# Designing a minibinder against a four-helix bundle protein from Opitutae

The binder covers a mostly helical surface of the target, a four-helix bundle protein from Opitutae. This surface brings a stretch near the N-terminus together with parts of later helices, mixing charged and hydrophobic side chains. All structures and binding effects described here are computed, not measured.

Target sequence: MPAIFDHERLVAYQRALKFIAWVAPLLDELPAKISVRDQLDRASTSIPLNLAEGNGKRSFVDRSRYLDSARGSGLECAACLDVLVTRRLLTAERADEGKSILLEVVSTTAGLIAHFAKQVREEQAEYGAAGRTEEKEEEEEEEEEKE

Starting binder, 76 residues: QRVSREDRENARDYQRAFRERGVDIEVSVFLDEQGEPVFSFDAVGVEEDEFFRLLVQLMPELGPIIQYADIRLRER

Computed backbone of the complex, before any changes:
Amino acid sequence: MPAIFDHERLVAYQRALKFIAWVAPLLDELPAKISVRDQLDRASTSIPLNLAEGNGKRSFVDRSRYLDSARGSGLECAACLDVLVTRRLLTAERADEGKSILLEVVSTTAGLIAHFAKQVREEQAEYGAAGRTEEKEEEEEEEEEKE
Amino acid sequence: QRVSREDRENARDYQRAFRERGVDIEVSVFLDEQGEPVFSFDAVGVEEDEFFRLLVQLMPELGPIIQYADIRLRER
Repeated sequence: MPAIFDHERLVAYQRALKFIAWVAPLLDELPAKISVRDQLDRASTSIPLNLAEGNGKRSFVDRSRYLDSARGSGLECAACLDVLVTRRLLTAERADEGKSILLEVVSTTAGLIAHFAKQVREEQAEYGAAGRTEEKEEEEEEEEEKE
Repeated sequence: QRVSREDRENARDYQRAFRERGVDIEVSVFLDEQGEPVFSFDAVGVEEDEFFRLLVQLMPELGPIIQYADIRLRER
């Protein structure tokens, strides 16, 4: 099926939705009153939402901010799984399944952050070069006027 | 608007890497309406979790991140 929105084609977004599908039955099994369940629910939901919103931003800096939030939420999910294992509400084997998906999300999101950081450096280098050219032209004009 | 030589070479590199690992796959690249490259992965007989595990593993090895992918996993 062709994508309707560009973010649907993001590899990180597709894996984030896989994690949502994986975590859903776990959230249904957990006691409703434990705070780590609510943290996991919020953090897992935040991943695809931040990826989608960041992908819609025009500036690379704004994109990177949302991507960093998504990456942080992915790490928070992994920590939530560790807490659940420690509390004996989740087996280590099942947590490893979720962590494997989260590693894919975090690593692909980190790759996007690095990609856009490179784009910012390249834009700054091109702008700086253009600015130096203008400065040279101004200096040459000033020198000619002194004569 | 044409797909860059680098992106075409990257598609071939991914295709080779997947096939070396036994995946029956075609990889190509096209530009979307905004001129962004989209890598098309068309594979037969590989499960979704294994496909993505391999894709994510290959990105740092081959260098370029795959930002946008159009993925089709077909049964035998």

Each candidate makes replacements in the baseline, the best design so far, which is initially the starting binder. Residues belong to the binder unless marked as the target's.

## 1. Q34→R and Y68→H

With Q34→R and Y68→H, the binder is predicted to bind far less tightly than the baseline. Loop residue Q34 only grazes target D6, whereas Y68, on strand 3, packs against target D6, R9, L10 and N55 and hydrogen-bonds to that asparagine. The candidate has no reliable docked structure. Histidine's smaller ring may fill the site poorly, though the arginine could also contribute.

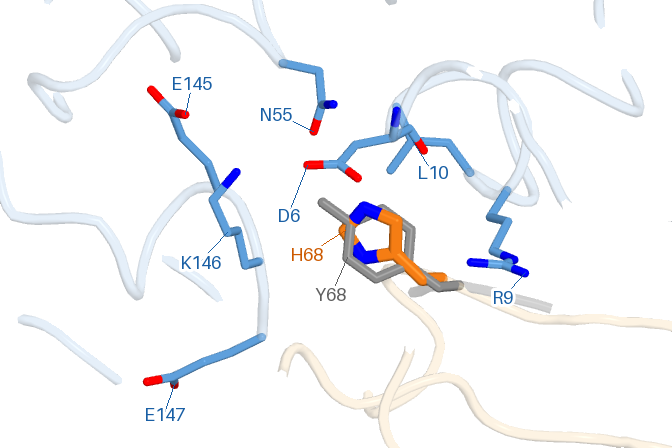
Y68→H near target D6, R9, L10 and N55, with the old side chain gray, the new one orange and target residues blue. Throughout, dashed lines are the polar contacts of just the one model drawn; a bond that most other predictions lack is treated as absent in the text.

## 2. F52→S and Q67→I

Per the model, F52→S with Q67→I probably lowers affinity sharply. F52, on helix 2, lies against target V11 and R15. Loop residue Q67 touches target L112 and makes a backbone hydrogen bond with target V11. The model cannot place this candidate with confidence. Serine gives up a broad hydrophobic surface, and branched isoleucine may strain the loop.

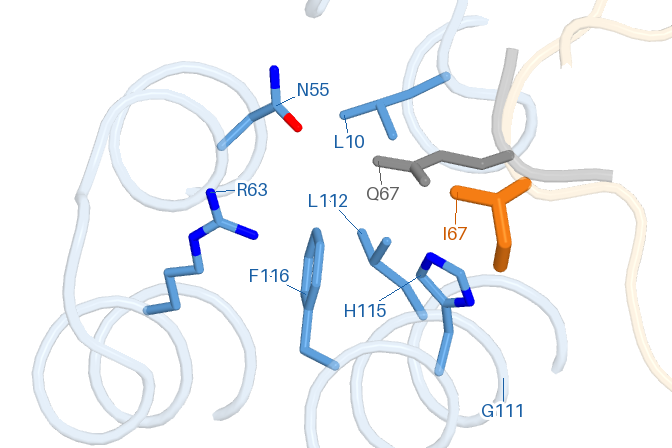
Q67→I near target L10, L112 and H115.

## 3. L55→A and Y68→R

Against the baseline, L55→A and Y68→R greatly reduce predicted affinity. L55, on helix 2, normally covers target V11, and no dependable binding mode remains. Alanine may be too short to reach the valine, while arginine trades the Y68 ring for a positive charge near target R9.

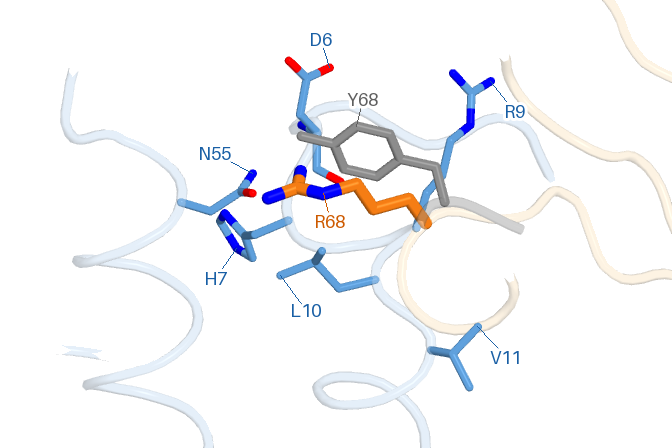
Y68→R laid onto the baseline pose, near target D6, R9, L10 and N55.

## 4. A69→Q and D70→A

The replacements A69→Q and D70→A leave the binder's modelled hold much looser. On strand 3, A69 uses its backbone to hydrogen-bond with the target R9 backbone and with target Q14, while D70 just brushes target R9. The candidate's placement is uncertain. Glutamine may crowd the closely paired backbones, and alanine removes a negative charge near the arginine.

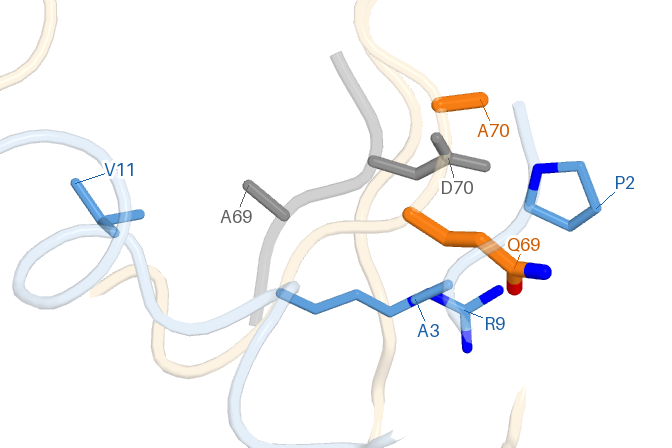
A69→Q and D70→A laid onto the baseline pose, near target A3, R9 and V11.

## 5. D49→Q and V56→T

D49→Q with V56→T appears highly detrimental to predicted binding. Both sit on helix 2, where D49 forms salt bridges with target R15 and K18 and V56 rests on target E104 and T108. No convincing complex emerges. Glutamine cannot form salt bridges and threonine makes a hydrophobic contact more polar, so either may be responsible.

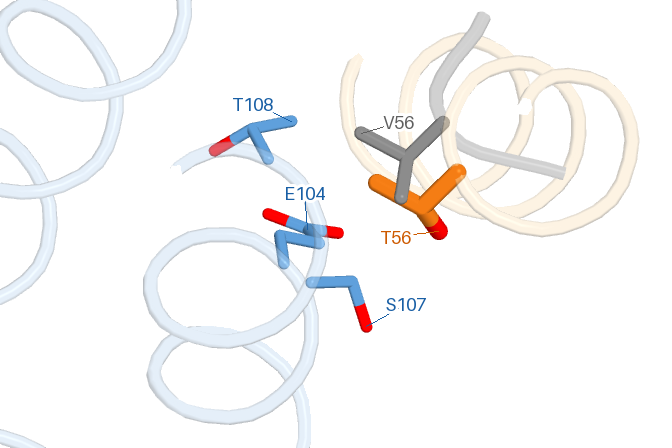
V56→T near target E104, S107 and T108.

## 6. D49→N and I71→K

Our calculations indicate that D49→N and I71→K strongly disfavor complex formation, again leaving no trustworthy pose. Asparagine keeps the size of D49 but loses the charge that pairs with target R15 and K18. I71, on strand 3, hardly reaches target Q14, but lysine adds positive charge near an already basic surface. Both changes plausibly worsen the electrostatic match.

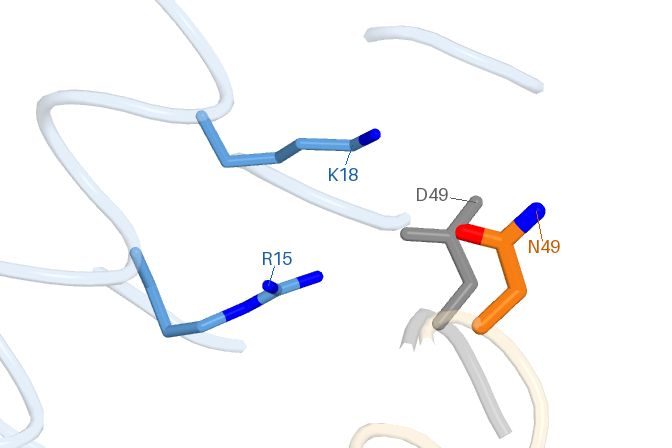
D49→N laid onto the baseline pose, near target R15 and K18.

## 7. I65→K and Y68→F

The variant with I65→K and Y68→F is expected to bind far more weakly than the baseline. Loop residue I65 lies on target G111 and H115, where a charge may be unwelcome. Phenylalanine preserves the Y68 ring but lacks the hydroxyl for bonding to target N55. The docking is too uncertain to show what matters more.

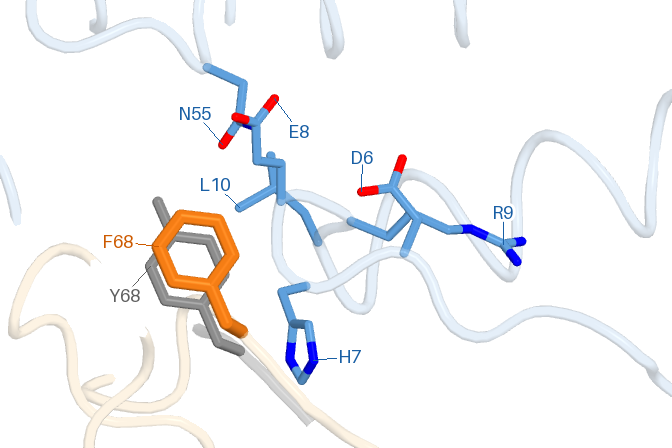
Y68→F near target D6, R9, L10 and N55.

## 8. F52→Y and Q67→N

Per the model, F52→Y with Q67→N probably boosts affinity substantially. Y52 stays against target R15 and gains packing and a hydrogen bond with target Q14, which suggests that a ring with a polar tip suits this spot. The shorter N67 retains its backbone bond to target V11 and its contact with target L112, and also touches target H115.

Elsewhere, E36 gains hydrogen bonds to target H115 and Q119. D49 loses its salt bridge to target R15, M59 leaves target V11, and I65 leaves target H115. The gain cannot be assigned to either replacement alone, and both carry forward into the new baseline.

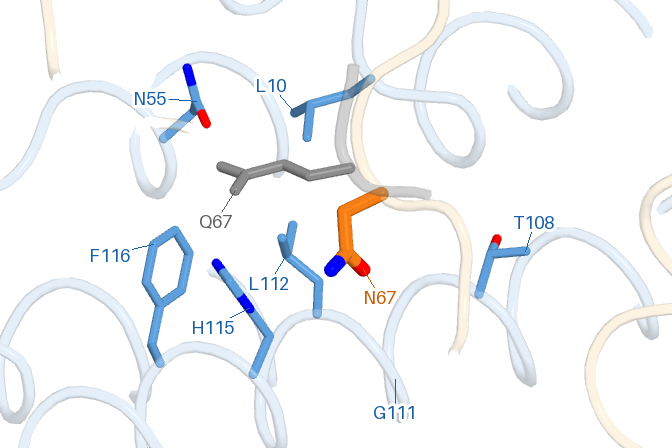
Q67→N near target L10, L112 and H115.

## 9. D32→N and P64→F

Relative to that baseline, D32→N and P64→F raise predicted affinity. D32, on strand 1, holds a negative charge close to target D6. Neutral N32 instead packs against that aspartate and hydrogen-bonds to it. Loop position 64 has no stable target contact before or after, so relief of charge repulsion is the likelier explanation, although it is not tested alone. D49 regains its salt bridge to target R15, while N67 slips off target H115. This candidate becomes the baseline.

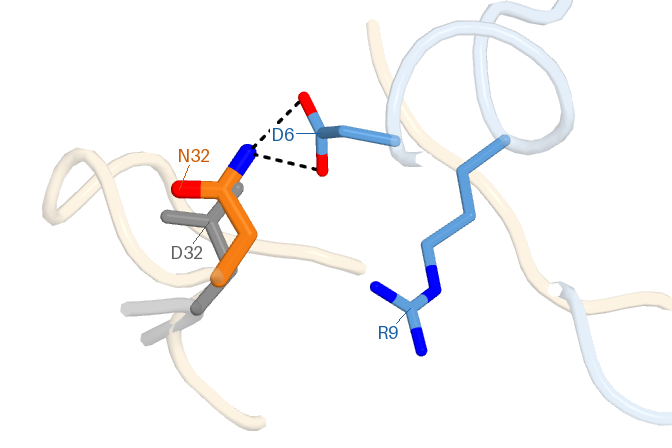
D32→N near target D6 and R9.

## 10. F30→A and A69→K

With F30→A and A69→K, the computed grip on the target is much looser, and the binder finds no well-defined position. F30, on strand 1, packs against target R9, a contact alanine is probably too small to make. Lysine brings bulk and positive charge to where the A69 backbone pairs with that same arginine.

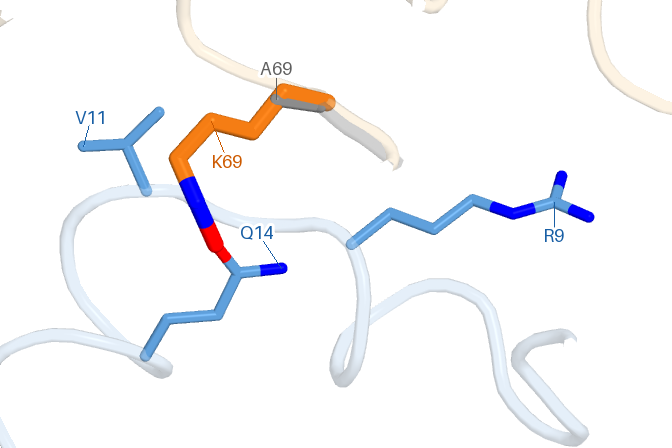
A69→K near target R9, V11 and Q14.

## 11. V56→R and A69→K

V56→R with A69→K appears very harmful to modelled binding. V56 rests on target E104 in the baseline, and arginine could in principle pair with that glutamate, but no credible complex results. A69→K is shared with the previous candidate, which casts suspicion on the lysine without isolating it.

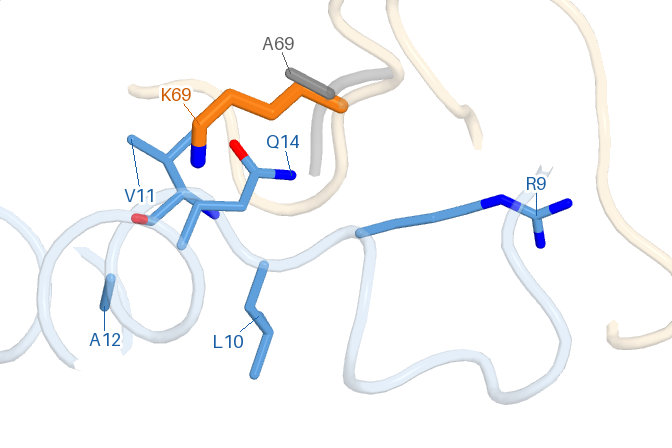
A69→K laid onto the baseline pose, near target R9, V11 and Q14.

## 12. E36→D and I65→A

Our calculations indicate that E36→D and I65→A are roughly neutral toward complex formation. On strand 2, D36 keeps the hydrogen bonds to target H115 and Q119 but loses glutamate's packing on the histidine, which N67 now touches again. I65 only skims target G111 in this baseline, so alanine has little to lose. Either acidic side chain seems adequate at 36, and the baseline is unchanged.

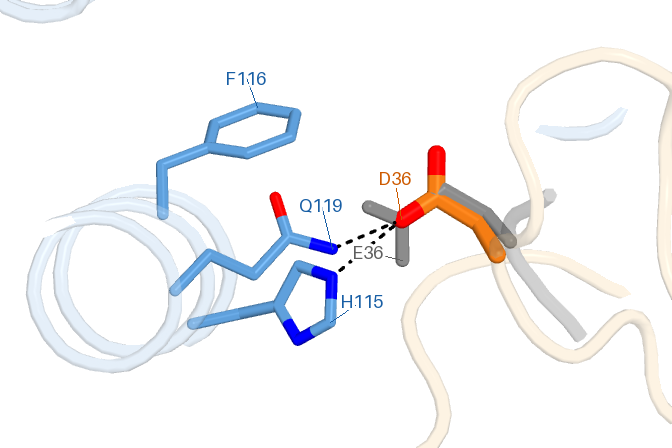
E36→D near target H115, F116 and Q119.

## 13. F30→M and V56→R

The variant with F30→M and V56→R is predicted to bind less tightly than the baseline. M30 does not maintain the ring's contact with target R9. R56 packs on target E104, as valine does, but gains no salt bridge, and nearby M59 loses contact with target T108. The lost packing may explain the decline. A pose survives with R56 here, adding to the suspicion of A69→K in candidate 11.

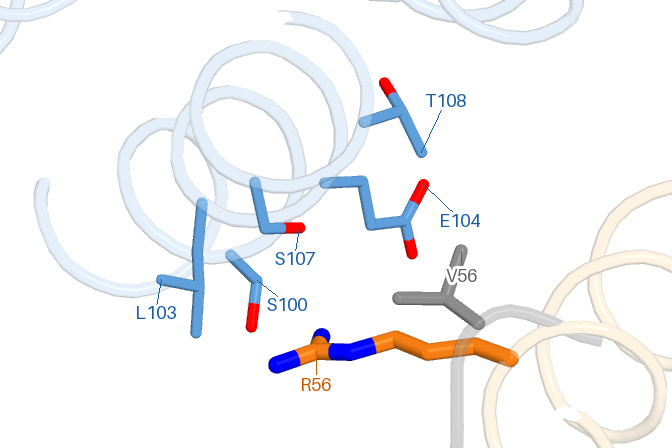
V56→R near target E104, S107 and T108.

## 14. Y68→N and A69→Y

Per the model, Y68→N with A69→Y probably cuts affinity severely, and the complex cannot be modelled reliably. Asparagine removes the ring lying on target R9, L10 and N55. Moving tyrosine one place along is unlikely to restore it, because adjacent strand side chains point in opposite directions, and its bulk may disturb the backbone pairing at 69.

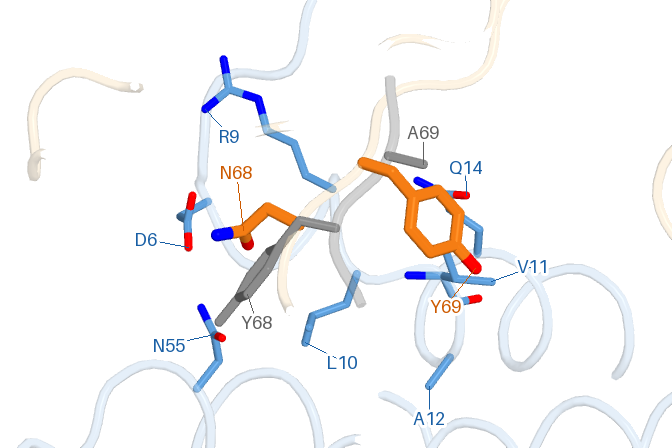
Y68→N and A69→Y laid onto the baseline pose, near target R9, L10, Q14 and N55.

## 15. D49→E and V56→P

Compared with the baseline, D49→E and V56→P lower predicted affinity by a wide margin. Despite keeping the charge, E49 loses the salt bridges to target R15 and K18. P56 still touches target E104, but Y52 loses its packing and hydrogen bond with target Q14, and L55 leaves target V11. Losses along helix 2 fit distortion by proline, so glutamate itself may not be at fault.

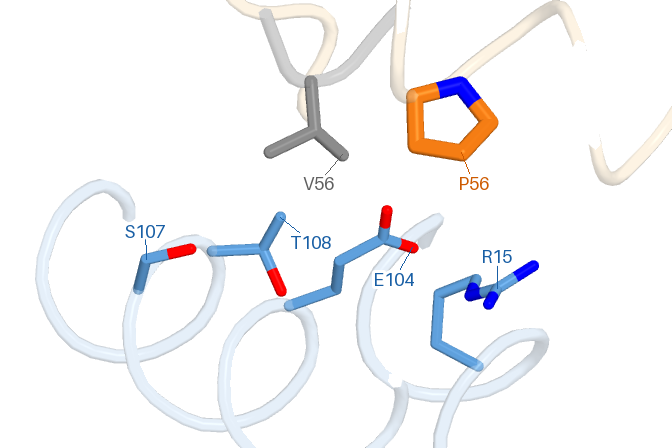
V56→P near target R15, E104 and T108.

## 16. N32→H and E36→Y

The replacements N32→H and E36→Y loosen the binder's predicted hold. H32 keeps the hydrogen bond to target D6 but not the packing. Y36 abandons target H115 and Q119 to pack against and hydrogen-bond with target D6, while F30 loses contact with target R9. The new contacts apparently do not make up for those surrendered.

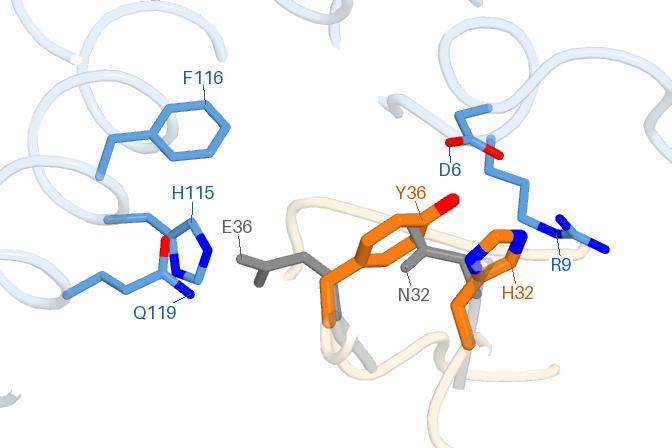
N32→H and E36→Y near target D6, R9, H115 and Q119.

## 17. V38→E and Y52→V

V38→E with Y52→V appears strongly detrimental to computed binding, with no clear docking arrangement. V38, on strand 2, packs against target R9, and glutamate may be costly to bury there despite its complementary charge. Valine at 52 can neither match tyrosine's coverage of target V11, Q14 and R15 nor supply its hydrogen bond.

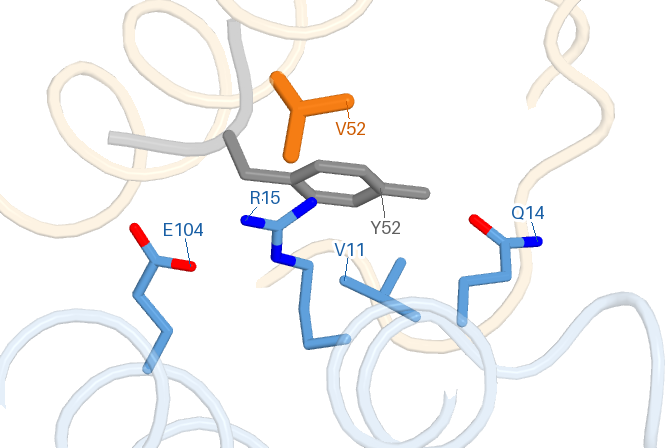
Y52→V near target V11, Q14 and R15.

## What the predictions favor

The best design is candidate 9, carrying D32→N, F52→Y, P64→F and Q67→N. It is predicted to bind far better than the starting binder, with a confidently modelled interface.

Final sequence: QRVSREDRENARDYQRAFRERGVDIEVSVFLNEQGEPVFSFDAVGVEEDEFYRLLVQLMPELGFIINYADIRLRER

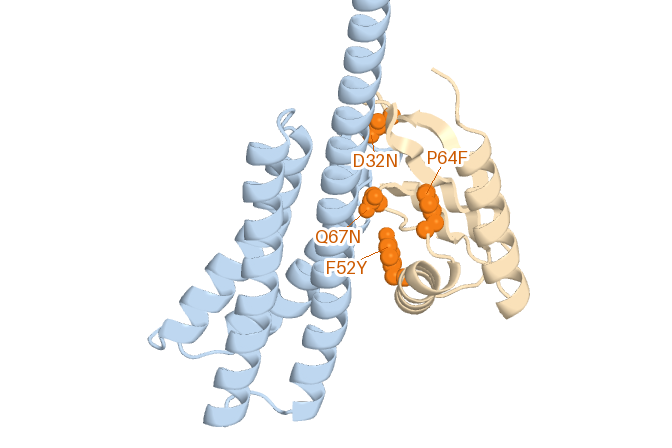
The final complex, with the target pale blue, the binder pale orange and side chains that differ from the start shown as orange spheres.

Because replacements come in pairs, individual preferences are inferences. The predictions favor backbone pairing of N67 and A69 with target V11 and R9, with a small side chain at 69 and tyrosine at 68 against target L10 and N55. Target R9 is further surrounded by hydrophobic F30 and V38 and a salt bridge from D70.

On helix 2, they favor aspartate at 49 facing target R15 and K18, tyrosine at 52 reaching target Q14, and hydrophobic side chains at 55, 56 and 59 against target V11, E104 and T108. Neutral asparagine at 32 suits target D6, and either acid at 36 suits target H115 and Q119.

The predictions argue against bulk at 69, losing the ring at 30 or 52, replacing Y68 or D49, putting proline in helix 2, and placing negative charge beside target D6.